# Antibody Fv variants against a TrbI F-type domain-containing protein from Sphingomonadales

Target sequence: MSRELARPREQIVTVRLAETIARFVDAEARAQKDPQEGQARTLAYLKAAEAAVQDMGTGGRVVLVAEAVLAGEVPDATPELERRIAARLSPEKHP

Starting Fv, numbered sequentially along each chain: VH: EVQLEQSGAELMKPGASVKISCKATGYTITGSVIEWIKQRPGHSLEWIGEIFIGDGNQYYNEKVKGKVTFTADASSNTAYMQLSSLTSEDSAVYYCARTTEDNTYWGQGTTLTVSS VL: DIELTQSPATLSVTPGDSVSLSCRASQSIIDVLHWYQQKSHESPRLLIKYASQSVSGIPSRFSGSGSGTDFTLSINSVETEDFGVYFCQQLWDTTSTFGGGTKLDIK

Structure prediction before any mutation:
């Protein structure tokens, strides 16, 4: 195999994506908010989660849902996912 | 330009409780994470924990469980950290920090002095 | 908890020198490591995120490298405003931790 075809070792991580999303959805359901605003916040959350997962994958990592692992130990990157989502939902102040 | 403004210095007796505030200005804290960090004089930074304001999830350093409580008030755009059962080891500067996609912004710090 | 060990504890240099500061994690944190600078009587400021990503407003003489357990902050051509203490932080684990810091002093 030539050097141009050699692959770096991929790091495999898991995330509890469904659980993370469910926690947000449950929190929105408990809030006494305008339903249209709640739908908008949920859409923004889902978009942020999708983008956060994409960012985690750009470093040569493979990101799996936790349910995809049938055996073995795979690092749990759920805390990283949660922090990346929160960062994306935190607005910048413009000059 | 300060994005996080913390409450002022506190002088407290051992055994008391104190609540430190961290008010965001010019943007809403909804959806963000607020971290709390302790720094004793001449020491490194010590992570206390964080609150995810969007879903209320919280992580605490195991060493401070039972001593520290995080809350937030969306209407005042303010996060809070309460410390209970104060001892002299709680004397430190306490920071709040907010992380965005681009940066991490720190409050100016709140000095807590616990003295008998 | 994931321990971060910074070395050296103090580094004395002359302005214009180039330096490297080390942060080593007790287990892999992949690249979820951030670097901060703290000057006397100031709050920390973010220099580098995710081991090597630049931060807007930070001079290009600051750069970061490493992954897994071994991380380096490099400062090319140290300036007088760079003196202070440098900390690494991991945000990989549920419980985040900071390193003990490296003090950058004038020789």
């Amino acid at each position: 195999m030539s050097r141009e075809l050699a692959r770096p070792r991929e790091q495999i991580v898991t995330v509890r994506l469904a659980e993370t999303i469910a926690r947000f959805v449950d929190a929105e359901a408990r809030a006494q908010k305008d339903p249209q605003e709640g739908q908008a916040r949920t859409l923004a959350y889902l978009k942020a989660a999708e983008a956060a997962v994409q960012d985690m994958g750009t470093g040569g990592r493979v990101v799996l849902v936790a349910e995809a692992v049938l055996a073995g130990e795979v690092p749990d990157a759920t805390p990283e996912l949660e922090r990346r989502i929160a960062a994306r939902l935190s607005p910048e102040k413009h000059p | 330009e300060v994005q996080l403004e913390q409450s002022g210095a506190e002088l407290m007796k051992p055994g008391a409780s104190v609540k430190i505030s961290c008010k965001a200005t010019g943007y809403t804290i909804t959806g963000s994470v607020i971290e709390w960090i302790k720094q004793r004089p001449g020491h490194s930074l010590e992570w206390i924990g964080e609150i995810f304001i969007g879903d209320g999830n919280q992580y605490y350093n195991e060493k401070v469980k039972g001593k520290v409580t995080f809350t937030a008030d969306a209407s005042s755009n303010t996060a809070y950290m309460q410390l209970s059962s104060l001892t002299s080891e709680d004397s430190a500067v306490y920071y709040c920090a907010r992380t965005t996609e681009d940066n991490t912004y720190w409050g100016q710090g709140t000095t807590l002095t616990v003295s008998s | 908890d994931i321990e971060l060990t910074q070395s050296p504890a103090t580094l004395s240099v002359t302005p214009g020198d180039s330096v490297s500061l080390s942060c080593r994690a007790s287990q892999s944190i992949i690249d979820v490591l951030h670097w901060y600078q703290q000057k006397s009587h100031e709050s920390p400021r973010l220099l580098i995120k995710y081991a090597s990503q630049s931060v807007s407003g930070i001079p290009s003489r600051f750069s970061g490298s490493g992954s897994g357990t071994d991380f380096t902050l490099s400062i090319n051509s140290v300036e007088t405003e760079d003196f202070g203490v440098y900390f690494c932080q991991q945000l990989w684990d549920t419980t985040s931790t900071f390193g003990g810091g490296t003090k950058l002093d004038i020789k």

All structures and outcomes here come from computational prediction, and no affinity was measured.

## Heavy-chain CDR-H1 and CDR-H2, with the light-chain loops

Heavy-chain S32K and N57D, with light-chain D31T and D93E, were predicted to be severely damaging relative to the starting design, which served as the template. There, heavy-chain Ser32 lay against target Ser90 and heavy-chain Asn57 against target Arg23. Light-chain Asp31 sat near the like-charged target Glu80, and the backbone of light-chain Asp93 hydrogen-bonded to target Arg83. The variant could not be placed reliably, leaving the cause open.

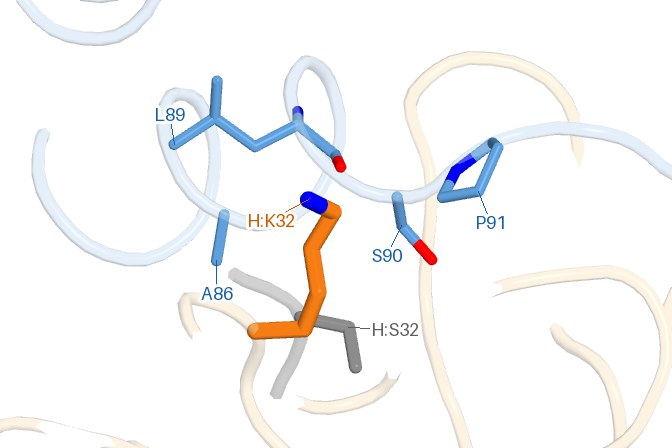
Heavy-chain S32K laid onto the template's pose near target Ala86, Leu89, Ser90 and Pro91, with the old side chain gray, the new one orange and target residues blue. These views use one predicted model apiece and draw its polar contacts as dashes; the text follows the consensus of the predictions, so the two can differ.

Heavy-chain E50W and D55F were predicted to be tolerated, with no real gain, so the template stayed. Trp50 gave up the salt bridge to target Arg83 and only grazed it, but heavy-chain Glu35 formed a replacement, which may have offset the loss. Phe55 moved from target Arg23 to Phe24, a natural partner for an aromatic ring.

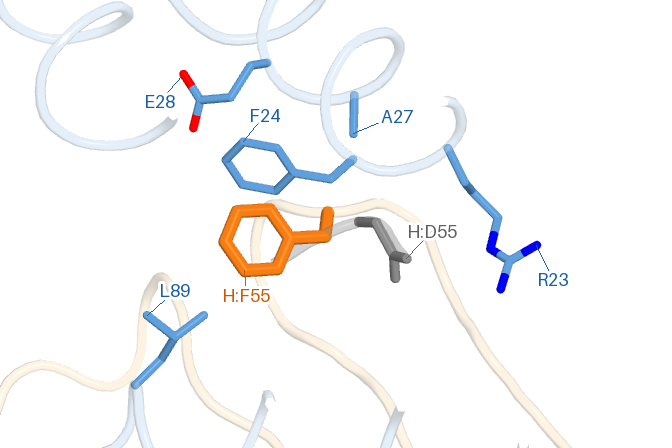
Heavy-chain D55F with target Arg23, Phe24, Ala27, Glu28 and Leu89.

Pairing heavy-chain G54H with light-chain D93T was also predicted to be neutral, and was not adopted. The Fv sat differently on the target. Where Gly54 had brushed target Ala27, His54 hydrogen-bonded to target Met56 and Thr58 and rested against Arg61. Light-chain Thr93 kept the bond to target Arg83, which used the binder's backbone.

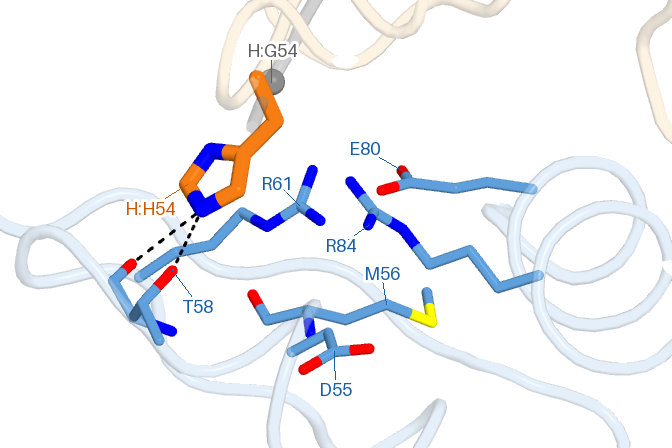
Heavy-chain G54H near target Met56, Thr58 and Arg61, with the old binder laid onto the new pose.

Heavy-chain F52Y with light-chain D93Y was predicted to be damaging. Tyr52 covered target Glu82, Arg83 and Ala86 just as phenylalanine had, with no hydrogen bond for its added hydroxyl, and Tyr93 kept the backbone bond to target Arg83. Heavy-chain Asp55 lost touch with target Arg23, but the contacts otherwise explained little.

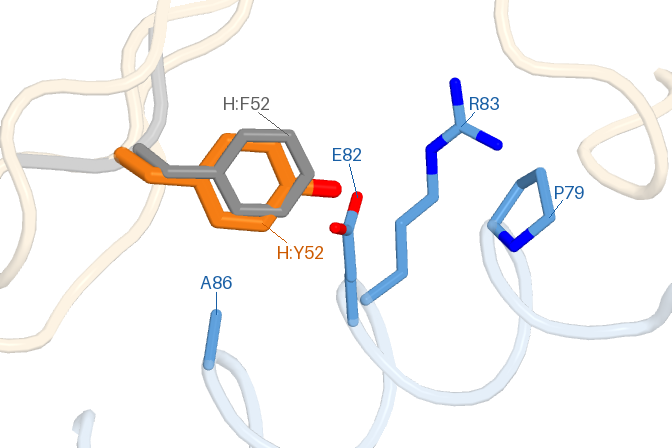
Heavy-chain F52Y with target Pro79, Glu82, Arg83 and Ala86.

## CDR-H3 and the surrounding loops

The variant carrying heavy-chain Y27R, D55S and Y105I plus light-chain Y50W was predicted to be strongly damaging. Heavy-chain Arg27 and light-chain Trp50 retained their contacts with target Pro91 and Arg84, respectively, and heavy-chain Ser55 gained hydrogen bonds to target Arg23 and Glu82. Heavy-chain Ile105, however, lacked the tyrosine's reach and hydroxyl and let go of target Glu92. Bonds from heavy-chain Thr100 to target Glu92 and from heavy-chain Arg98 to the target Pro91 backbone also disappeared. Loosening this polar network plausibly outweighed the gains.

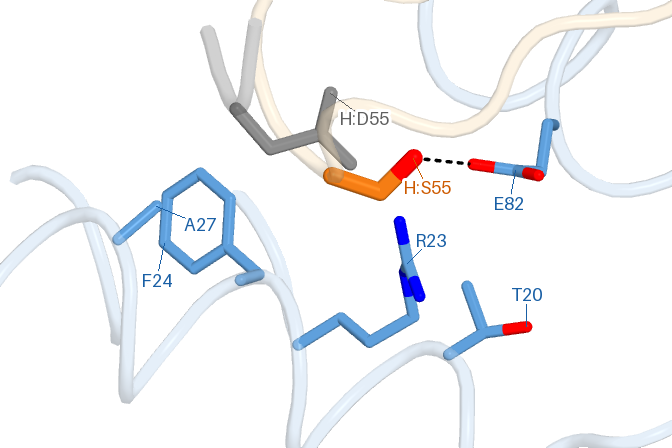
Heavy-chain D55S with target Thr20, Arg23, Phe24, Ala27 and Glu82.

A severely damaging result was predicted for heavy-chain E101Q with light-chain L91I. In the template, Glu101 formed a salt bridge with target Arg88, despite lying near target Asp55. Leu91 lay against target Arg83 and bonded to it through the backbone. Glutamine removed the charge and isoleucine added a branch near the backbone, but without a dependable model of the complex, neither could be singled out.

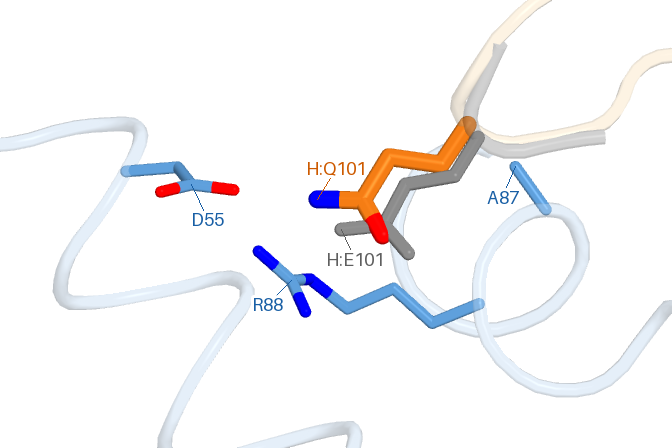
Heavy-chain E101Q laid onto the template's pose near target Asp55, Ala87 and Arg88.

Heavy-chain S32D and E101V together were predicted to be damaging. The Fv shifted, leaving Asp32 without the serine's contact to target Ser90 or any lasting substitute. Val101, unable to form a salt bridge, left target Arg88 for Asp76 and Pro79. Losing that charge pair may have helped dislodge CDR-H3.

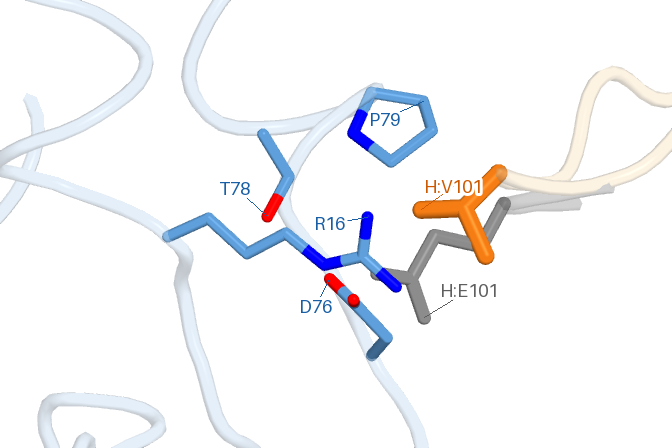
Heavy-chain E101V near target Arg16, Asp76, Thr78 and Pro79, with the old binder laid onto the new pose.

Heavy-chain S32L with T100E was likewise predicted to be damaging. Thr100 had hydrogen-bonded to target Glu92, which a glutamate would tend to repel. The binding geometry changed, with Glu100 only skimming target Pro79, while the bulkier Leu32 left target Ser90 and made glancing contact with Glu80.

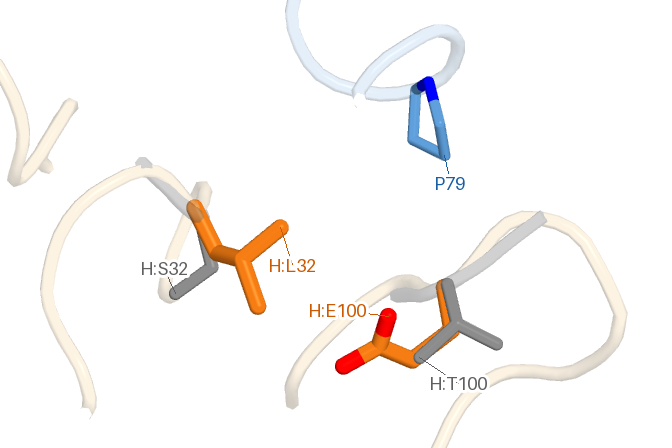
Heavy-chain T100E and S32L near target Pro79, with the old binder laid onto the new pose.

Predictions rated heavy-chain S32T plus D55W as tolerated but no better, and the template was unchanged. Thr32 traded target Ser90 for faint contact with Ala86 and Leu89, and heavy-chain Arg98 lost its bonds to target Ser90 and Pro91. Trp55 left target Arg23 for the hydrophobic Tyr45 and Ile85, possibly compensating.

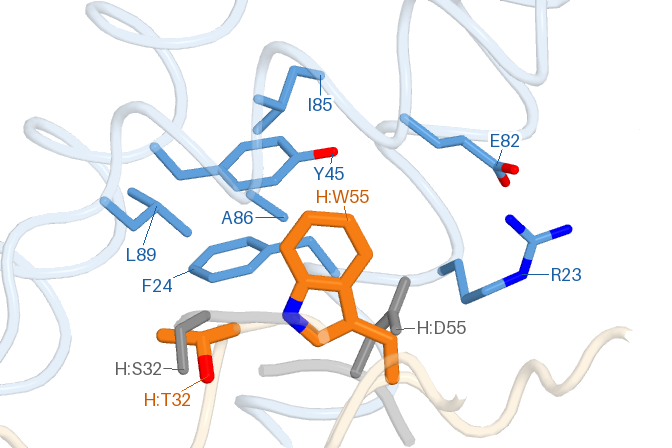
Heavy-chain D55W and S32T with target Arg23, Phe24, Tyr45, Ile85, Ala86 and Leu89.

Heavy-chain T100V and N103D were predicted to be highly damaging. Valine resembles threonine in shape but lacks the hydroxyl suited to target Glu92, and Asp103 introduced an acid where asparagine had lightly touched that same glutamate. The Fv moved, leaving Val100 at the edge of target Pro79 and Asp103 without a steady partner. Both substitutions probably made the loop a poorer match for a carboxylate.

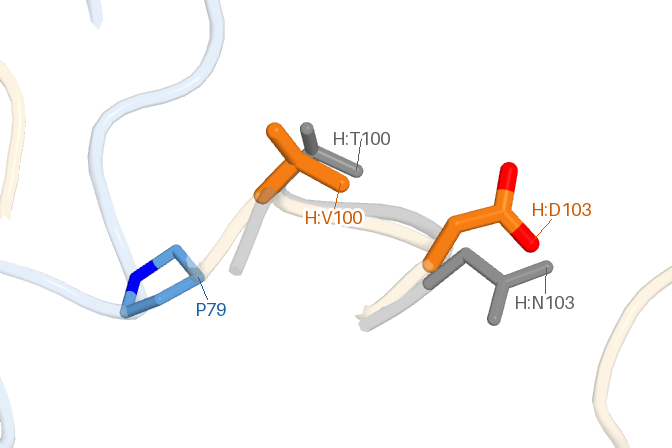
Heavy-chain T100V and N103D near target Pro79, with the old binder laid onto the new pose.

## Around target Glu80, Glu82 and Arg83

Heavy-chain N57T with Y59F was predicted to be damaging. The shorter Thr57 scarcely reached target Arg23, on which asparagine had rested. Phe59 lost the tyrosine's hydrogen bond and packing with target Glu82 and lay against Arg83 instead. This edge of CDR-H2 appeared to benefit from polar groups with enough reach.

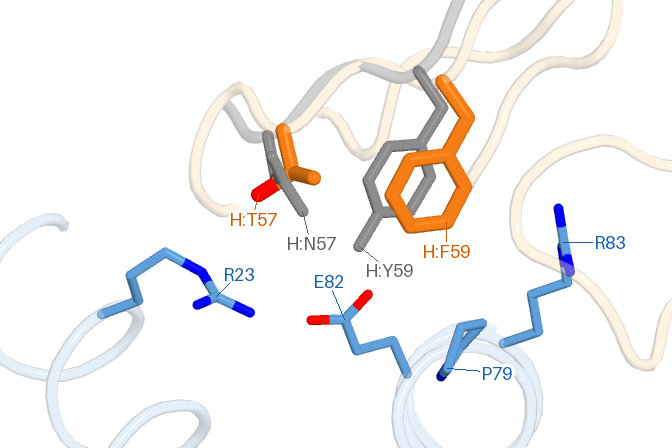
Heavy-chain Y59F and N57T with target Arg23, Pro79, Glu82 and Arg83.

Shortening two light-chain residues, through V32A and L91V, was predicted to be severely damaging. Ala32 no longer reached target Glu80, and Val91 kept its backbone bond to target Arg83 but lost the leucine's packing there. Heavy-chain Arg98 also lost its bond to target Ser90, and heavy-chain Asp55 came near the like-charged target Glu82. The smaller side chains may have left the helix poorly supported.

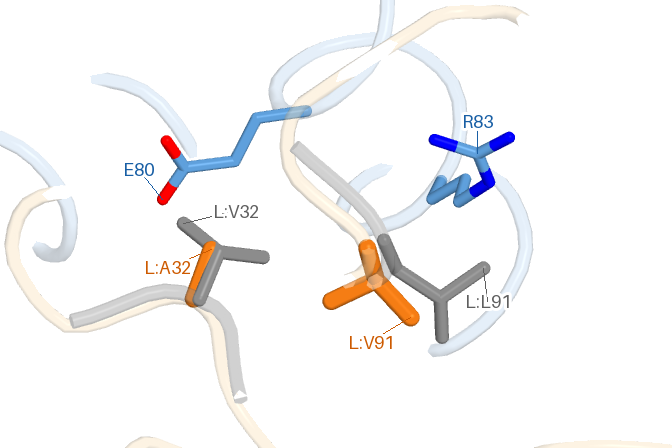
Light-chain L91V and V32A with target Glu80 and Arg83.

## Target Phe24, Glu92 and the light-chain edge

Heavy-chain G54A and D102N were predicted to be advantageous, and this variant became the template. Ala54 placed a methyl group against target Phe24, where glycine had only brushed target Ala27. Asn102 still lay against target Glu92, but without the aspartate's repelling charge. Heavy-chain Tyr27 also gained contact with target Lys93, and heavy-chain Ser32 hydrogen-bonded to target Ser90. Added packing and charge relief could each have contributed.

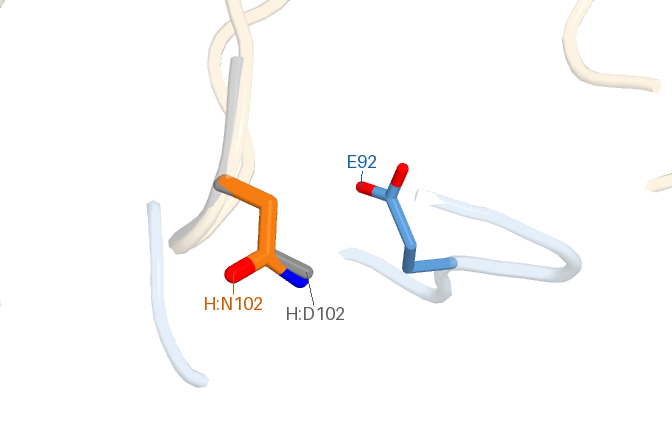
Heavy-chain D102N beside target Glu92.

Against the new template, heavy-chain D55T with T104S was predicted to be damaging. Thr55 extended the aspartate's contact with target Arg23 to Thr20 and Phe24, and its backbone bonded to Arg23, though it offered no complementary charge. Position 104 had no steady target contact before or after. The recently gained contacts to target Lys93 and Ser90 vanished, which may have mattered more than the local gains.

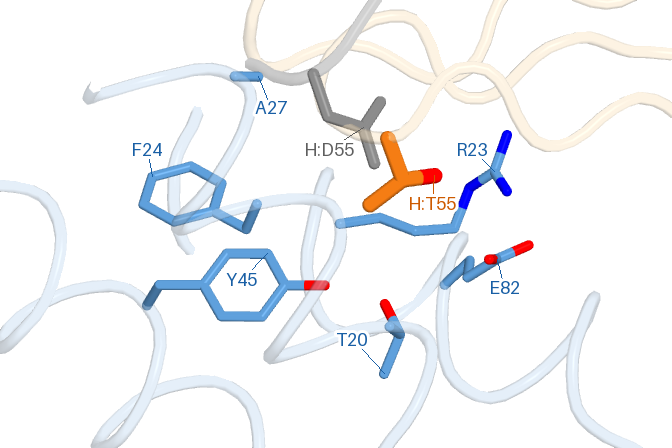
Heavy-chain D55T with target Thr20, Arg23, Phe24, Ala27, Tyr45 and Glu82.

Heavy-chain G31F with light-chain I30F, W92F and T94E proved advantageous in the predictions, and all four substitutions entered the template. Heavy-chain Gly31 had hardly met target Ala86 and Leu89, whereas Phe31 settled against target Phe24, Arg41 and Leu89. On the light chain, Phe30 added target Val13 to its contacts with Gln11 and Arg61, and Phe92 exchanged target Pro75 for Glu80 while keeping Ala77. Light-chain Glu94 lost contact with target Pro79 but retained the backbone bond to target Arg83, and light-chain Asp31 gained a salt bridge to target Arg84. Broader nonpolar coverage was a likely contributor, although no substitution was tested alone.

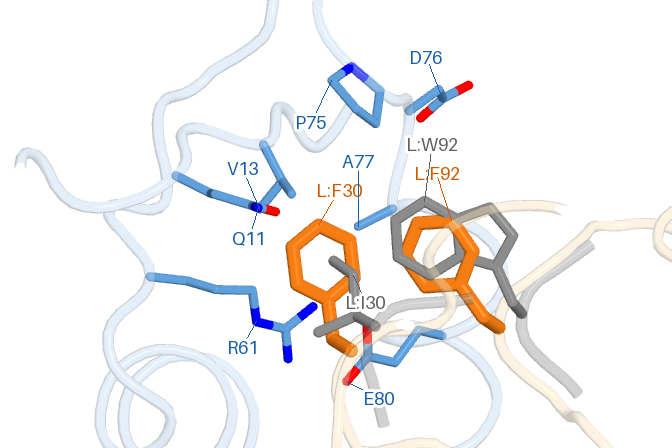
Light-chain W92F and I30F with target Gln11, Val13, Arg61, Pro75, Asp76, Ala77 and Glu80.

Heavy-chain D55F, E101R and N102T, with light-chain F30I, were predicted to be damaging. Heavy-chain Phe55 covered target Arg23, Phe24 and Tyr45, but gave up the salt bridge that aspartate now made with Arg23. Heavy-chain Thr102 gained a hydrogen bond to target Glu92, while light-chain Ile30 lost target Val13. Heavy-chain Arg101 kept a backbone bond to target Ala87 and added one to Glu92, but turned the salt bridge with target Arg88 into a like-charge encounter. Losing both charge pairs probably outweighed the new contacts.

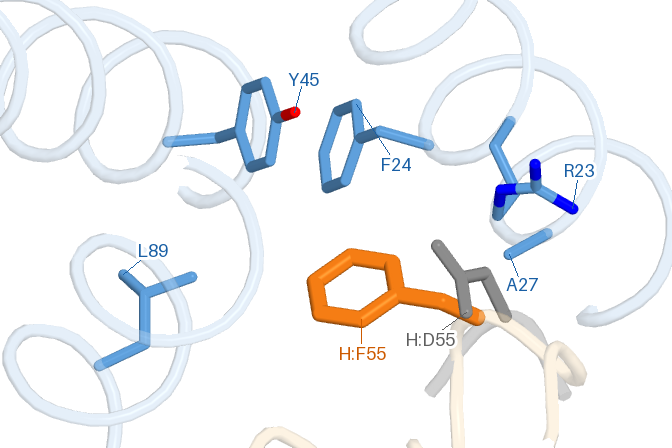
Heavy-chain D55F with target Arg23, Phe24, Ala27, Tyr45 and Leu89.

## The whole interface

The best design carried heavy-chain G31F, G54A and D102N and light-chain I30F, W92F and T94E. It had a confidently modelled interface and was predicted to be far better than the start.

Final sequence: VH: EVQLEQSGAELMKPGASVKISCKATGYTITFSVIEWIKQRPGHSLEWIGEIFIADGNQYYNEKVKGKVTFTADASSNTAYMQLSSLTSEDSAVYYCARTTENNTYWGQGTTLTVSS VL: DIELTQSPATLSVTPGDSVSLSCRASQSIFDVLHWYQQKSHESPRLLIKYASQSVSGIPSRFSGSGSGTDFTLSINSVETEDFGVYFCQQLFDETSTFGGGTKLDIK

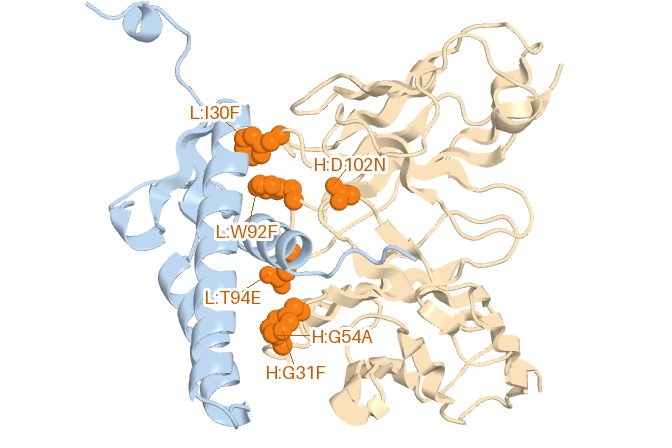
The final complex, with the target pale blue, the binder pale orange and side chains that differ from the start as orange spheres.

The predictions favored charge complementarity along the target helix holding Arg83, Arg84 and Arg88, which paired with heavy-chain Glu50, light-chain Asp31 and heavy-chain Glu101, respectively. Every variant that replaced heavy-chain Glu101 fared worse, whereas losing Glu50 was tolerated when another acid took over. Target Arg83 also drew backbone bonds from light-chain positions 91, 93 and 94. Light-chain Leu91 and Val32 supplied packing beside it, and heavy-chain Tyr59 bonded to target Glu82.

At target Ser90 to Glu92, the models preferred hydrogen-bond donors: heavy-chain Arg98, Thr100 and Tyr105, with a small hydroxyl side chain at heavy-chain 32 and neutral asparagine at 102. Nonpolar additions appeared to suit target Phe24 and Leu89, through heavy-chain Phe31 and Ala54, and target Val13, through light-chain Phe30. Heavy-chain 55 could accommodate an aromatic ring, but no variant replacing its aspartate improved on the template.

The predictions argued against acids facing target Glu92, a positive charge facing target Arg88, bulky or charged residues at heavy-chain 32, and trimming the light-chain side chains against target Glu80 and Arg83. Because substitutions always came in groups, each of these preferences remained an inference.